A helical minibinder for a putative restriction endonuclease domain

The starting design is a 67-residue minibinder that lays two helices against a putative restriction endonuclease domain-containing protein from Bacillaceae. All structures and binding outcomes here come from computational prediction and have not been measured.

Target sequence: MNQPYPNKVTYAEYLTWPEEPRYEIIDGIPFMQAVPSRQHQRIVTQITGELYTFLKGKTCEVYAAPFDVRLSASEDEEEYHVVQPDISVICDERKLDDKGCKGAPDLIVEVLSPSTWRRDRIEKLNQYQRHGVKEYLLIYPNEKIIEQYILEENGMYGTPNIYNDKDLFRANIFPELEISMSVLL

Starting binder: MTLEEQFAEAFRQKMQAIARYFEVRPIAEGGDPGAGREERRLFRRIDRLQVELLRLAFLVAAERAAQ

The two are predicted to dock like this:
Amino acid sequence: MNQPYPNKVTYAEYLTWPEEPRYEIIDGIPFMQAVPSRQHQRIVTQITGELYTFLKGKTCEVYAAPFDVRLSASEDEEEYHVVQPDISVICDERKLDDKGCKGAPDLIVEVLSPSTWRRDRIEKLNQYQRHGVKEYLLIYPNEKIIEQYILEENGMYGTPNIYNDKDLFRANIFPELEISMSVLL
Amino acid sequence: MTLEEQFAEAFRQKMQAIARYFEVRPIAEGGDPGAGREERRLFRRIDRLQVELLRLAFLVAAERAAQ
């Protein structure tokens, strides 16, 4: 039985809050966003640039945080799952509006930080799988590893592919895009 | 067992534990003490598996680099 707590936060309520600080909302629980490090920003910038260059002239769009993603596709229900992925790729423009994305992006990239370590590996992994995010990249900047989660037909992520700084990375949804991991990490 | 097989097995165990954790959590939120204890056990197990998976990912990557 899924019954919201009386004090669970919806996106509609969140929009009434002060503009700063920013929060993610996971199962109605707000989590304050930490200020990213220079290392984190460098990685996000590099990956965004590679994706943007590849996507130029194509139908998919790439966005870097801050960028609100309301994971539920339902227009009739209150939203309790609002994330701000480091990078989002959306191939269905009908999901895009002035507030960001409504529904699951096709690709999400999260760059792991100490403040989000658990959230990215448990809560978000579960929510992205549930909502049908086709590909999820979890980047470990200190270990120089990417875990690539690919959604299978049964609605579950399979064993992730592992890339290190000596590998060529290839996104599953864009098989023509190859990126040297040494450039990204 | 190869390092890659160890990684795949640990991943399977993590995903199974995550599925159980999300099954138990609403019952624990409802106040059931047994569900609360199980939720904490699963949380700790998932945490250990995540640490192990990171170790194994690093070792797999290092082994591939040596070949």

On the binder's first helix, Phe7 and Phe11 rest on the target loop around Thr159, while Met15, Phe22 and Arg25 meet the target helix bearing Ile122. The second binder helix reaches from the target's Arg118, which pairs with binder Asp47, to the target strand around Ile162.

What happens if the binder takes Phe11 to Tyr, Ile18 to Thr and Ala61 to Glu? On the target, Phe11 covers Tyr149 and the Thr159 loop, Ile18 grazes Arg121 and Leu125, and Ala61 meets Asn164. The mutant is a much poorer predicted binder and is set aside. It has no reliable pose; adding polarity at nonpolar positions may be the cause, but no single change can be blamed.

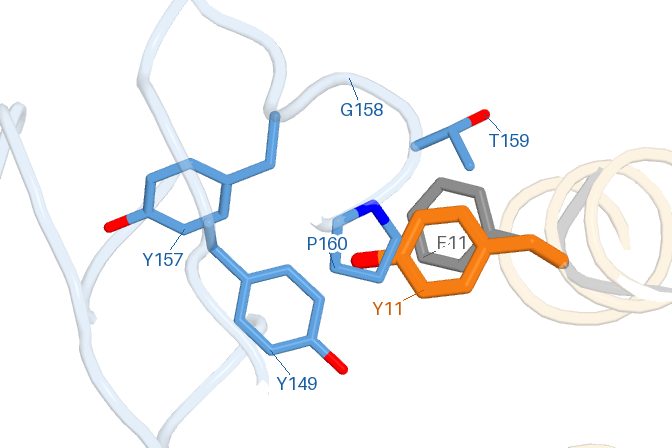
Phe11 to Tyr is overlaid on the earlier pose, with the old side chain gray, the new one orange, and target residues including Tyr149, Thr159 and Pro160 blue. Each close-up shows one of several predicted models, with close polar atoms joined by dashes; only those that persist from model to model count as bonds in the text.

How about Ala8 to Ile, Phe22 to Arg and Val51 to Arg? Ala8 brushes target Thr159, Phe22 lies against target Ile122, Glu123 and Asn126, and Val51 has no lasting partner. Together these are predicted to be strongly deleterious. The binder's placement becomes uncertain, perhaps partly because the aromatic ring is gone.

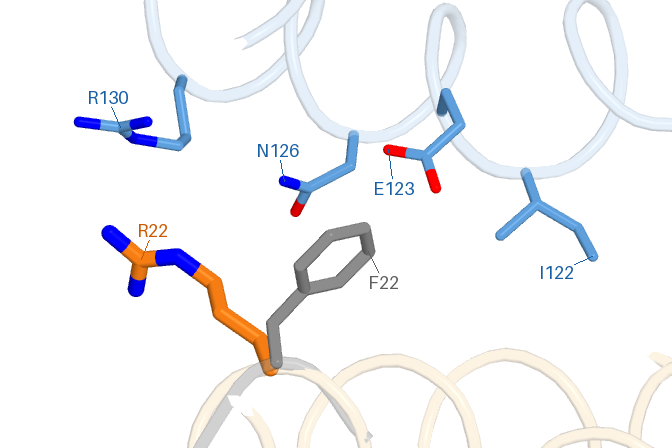
Phe22 to Arg is overlaid on the earlier pose beside target Ile122, Glu123 and Asn126.

What does Phe43 to Ser do, given that the ring leans on target Arg118? It gives a much better predicted binder, which becomes the best design so far. Ser43 hydrogen bonds to Arg118, binder Ile18 settles against target Ile122 and Asn126, and binder Leu54 reaches target Trp117. A small polar group probably suits the arginine and lets both helices seat more closely.

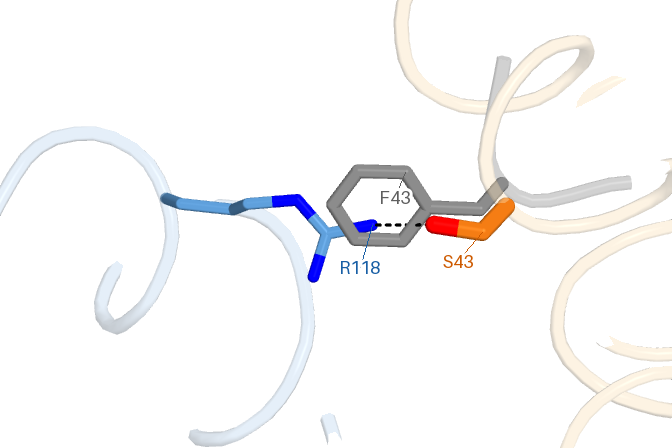
Phe43 to Ser is shown with target Arg118.

With Ser43 in place, what follows from Phe22 to Gln? The ring here touches target Glu123 and Asn126. Predicted binding is much poorer, so Phe22 stays. Glutamine keeps only the Asn126 contact, suggesting that a flexible amide cannot cover this helix as a broad ring does.

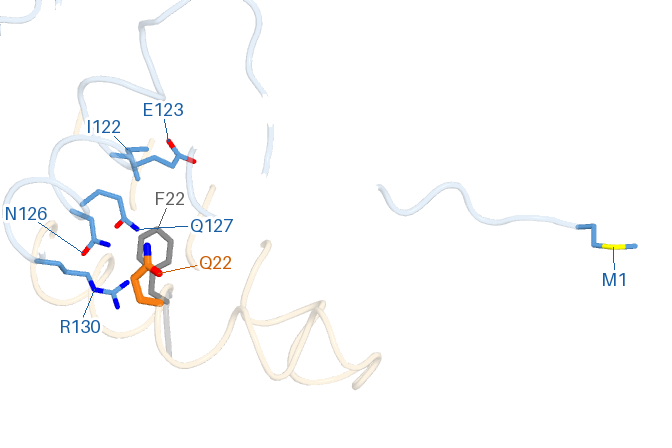
Phe22 to Gln appears near target Ile122, Glu123 and Asn126.

Gln50 rests against target Arg121, so how does Gln50 to Asn fare? The change is predicted to be strongly beneficial and is carried forward. Asn50 keeps the packing and adds a backbone hydrogen bond with Arg121. Being one carbon shorter, it may simply fit the gap better.

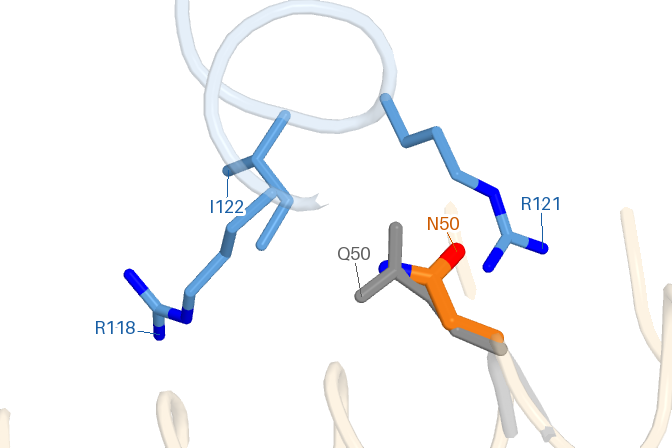
Gln50 to Asn is drawn with target Arg118, Arg121 and Ile122.

What of Asp47 to Leu, which replaces a salt bridge partner of target Arg118 with a hydrocarbon of similar shape? This mutant is a far poorer predicted binder. No dependable pose emerges, and the likely explanation is that the charge pair helps anchor the second helix.

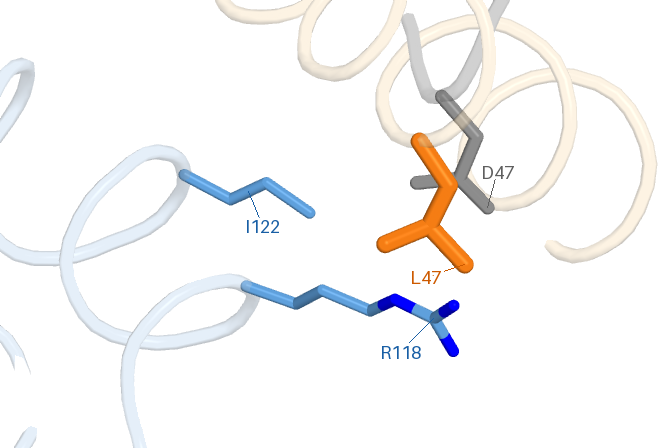
Asp47 to Leu is shown beside target Arg118 and Ile122.

How do Lys14 to Glu, Glu29 to Val and Leu54 to Val work together? Lys14 hydrogen bonds to the backbone of target Arg121, near its like charge. Glu29 touches target Tyr5 and sits close to the equally negative Asp27, while Leu54 contacts target Trp117, Tyr140 and Glu143. The combination is predicted to be strongly deleterious. Glu14 forms a salt bridge with Arg121, among other gains, but Val29 disengages, Val54 loses Trp117, and binder Ile18 and Asn50 give up contacts too. Lost packing may outweigh the better charge matching.

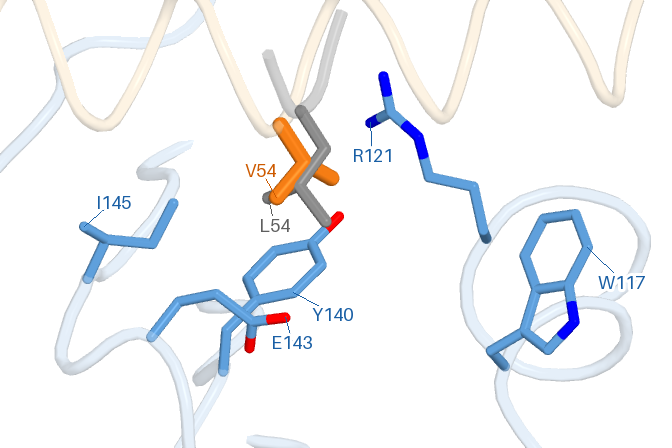
Leu54 to Val is drawn among target Trp117, Tyr140 and Glu143.

Ala8 only skims target Thr159, so what comes of Ala8 to His? The change is predicted to be neutral, and alanine stays. Histidine lies against Thr159 and hydrogen bonds to it, but such a bond may only repay the cost of displacing water.

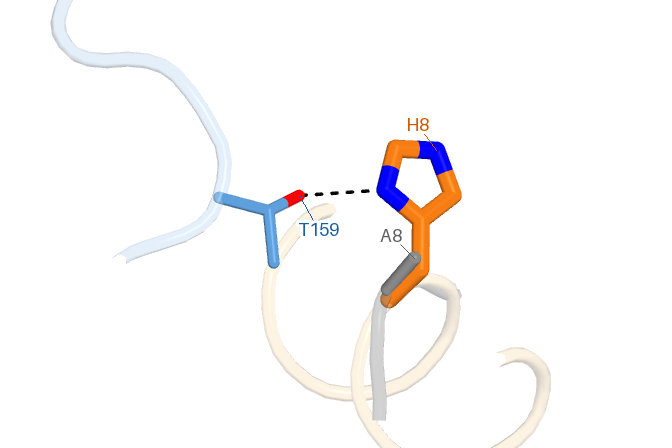
Ala8 to His appears next to target Thr159.

What about reversing a charge with Glu39 to Arg, where the glutamate hydrogen bonds to target Tyr5? The result is a much poorer predicted binder. Arg39 finds no stable partner, plausibly because it cannot accept a hydrogen bond from tyrosine as a carboxylate can.

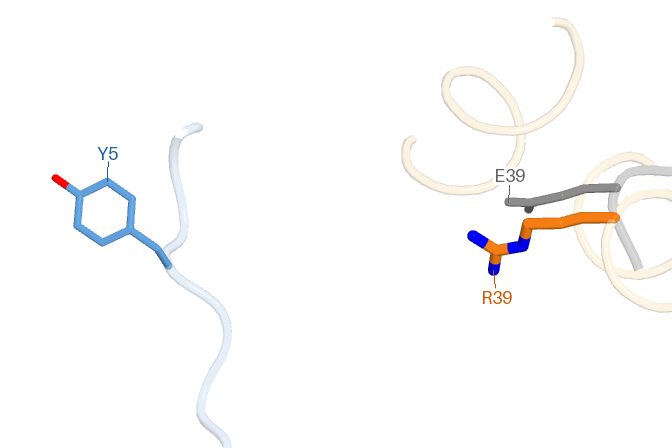
Glu39 to Arg is shown with target Tyr5.

What happens with Ile18 to Met, Phe58 to Lys and Ala61 to Leu? On the target, Ile18 touches Ile122 and Asn126, Phe58 touches Ile145, and Ala61 touches Asn164. This is a better predicted binder, and all three changes enter the best design so far. Met18 adds target Leu125, Lys58 meets target Glu143, and Leu61 spreads across target Ile145, Ile162, Tyr163 and Asn164. Binder Arg25 also pairs with target Glu123, and binder Val60 reaches Ile162. Fuller nonpolar packing is a reasonable explanation, though the credit cannot be divided.

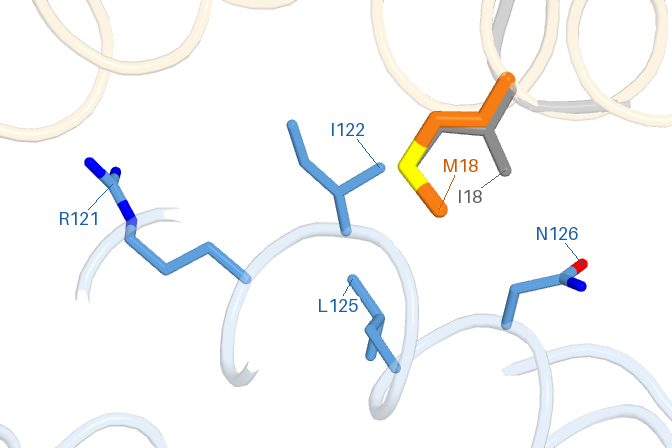
Ile18 to Met is drawn with target Ile122, Leu125 and Asn126.

Asn50 has both packing and a backbone hydrogen bond with target Arg121, so what does Asn50 to Asp do? Predicted binding is about the same, and asparagine is retained. Aspartate keeps the packing and exchanges the hydrogen bond for a salt bridge. The interactions may be comparable, or the short length these residues share may matter more.

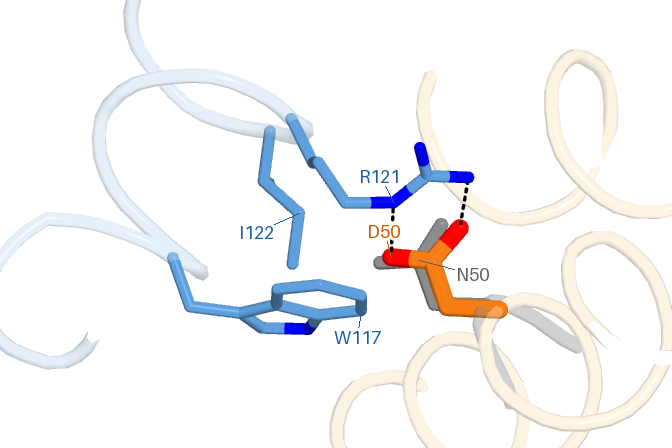
Asn50 to Asp appears beside target Trp117, Arg121 and Ile122.

How does Lys58 to Val fare, with the lysine lying against target Glu143? It is predicted to be neutral and is not kept. Val58 only grazes target Ile145, and binder Ala8 slips off target Thr159. The lysine's contact therefore seems to contribute little.

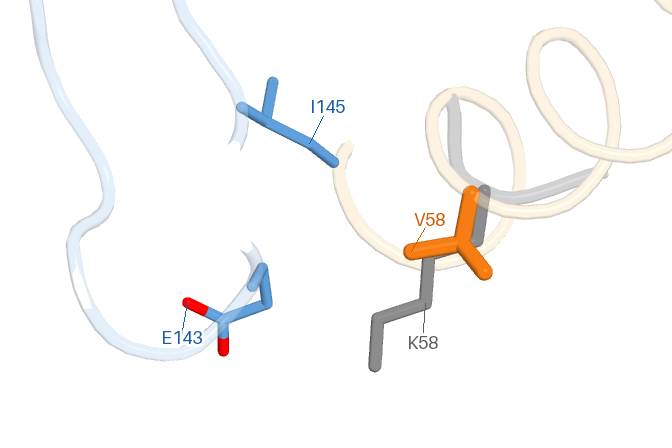
Lys58 to Val is shown near target Glu143 and Ile145.

And Gln16 to Glu, at a position with no persistent target contact? The mutant is neither a better nor a poorer predicted binder, so Gln16 remains. Glutamate also stays clear of the target, which probably explains the tolerance.

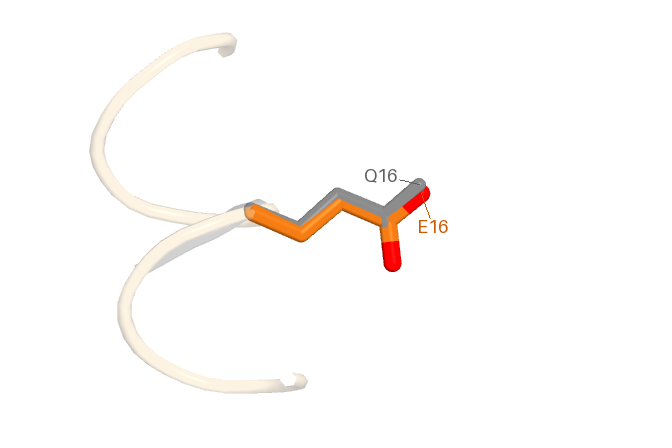
Gln16 to Glu is shown with no target residue near enough to draw.

What results from Ala8 to Tyr, Asn50 to Thr and Arg64 to Asn? Ala8 now rests on target Thr159, Asn50 engages target Arg121, and Arg64 hydrogen bonds to the backbone of target Ile162. The set is predicted to be strongly deleterious. Tyr8 and Thr50 preserve the old contacts, and binder Asp47 gains target Trp117, but Asn64 loses its hold. That missing bond is a natural suspect, although this mutant does not isolate it.

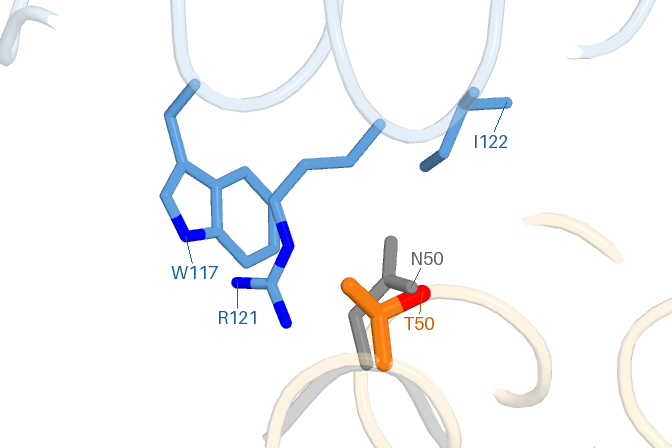
Asn50 to Thr is drawn with target Trp117, Arg121 and Ile122.

What does Phe7 to Asp do, where the ring covers target Thr159, Pro160 and Ile162? It makes a poorer predicted binder. The binder adopts a different pose, with Asp7 forming salt bridges to target Arg118 and Arg121. These apparently do not make up for the original nonpolar packing.

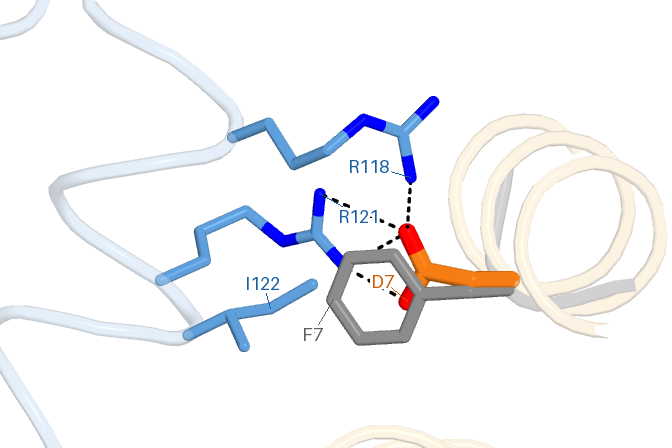
Phe7 to Asp is shown near target Arg118, Arg121 and Ile122, with the old binder overlaid on the new pose.

The best design overall, a much better predicted binder than the start, carries Ile18 to Met, Phe43 to Ser, Gln50 to Asn, Phe58 to Lys and Ala61 to Leu.

Final binder: MTLEEQFAEAFRQKMQAMARYFEVRPIAEGGDPGAGREERRLSRRIDRLNVELLRLAKLVLAERAAQ

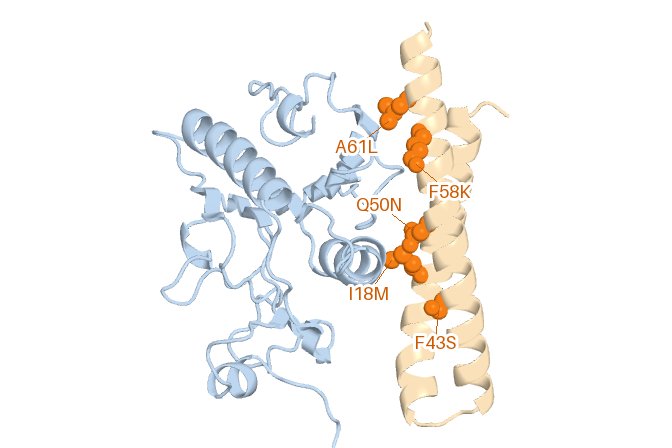
The final complex shows the target in pale blue and the binder in pale orange, with side chains that differ from the start as orange spheres.

Against this target, the predictions favor broad nonpolar side chains along the binder's first helix: Phe7 and Phe11 on the target's Thr159 loop, and Met15, Met18 and Phe22 on the target helix around Ile122 and Leu125. On the second helix they favor short polar residues facing the target's arginines, with Ser43 and Asp47 at Arg118 and Asn or Asp at position 50 beside Arg121. Binder Leu54, Leu61 and Arg64 extend the interface over the target's strands, though the evidence for each comes from combined changes. Positions 8, 16 and 58 tolerate the single changes tried.

The predictions argue against polar replacements for binder Phe7 or Phe22, a bulky ring at 43, the longer glutamine at 50, and giving up the acids at 39 or 47. They also show that a new salt bridge or hydrogen bond need not improve a design, especially when packing is lost along the way.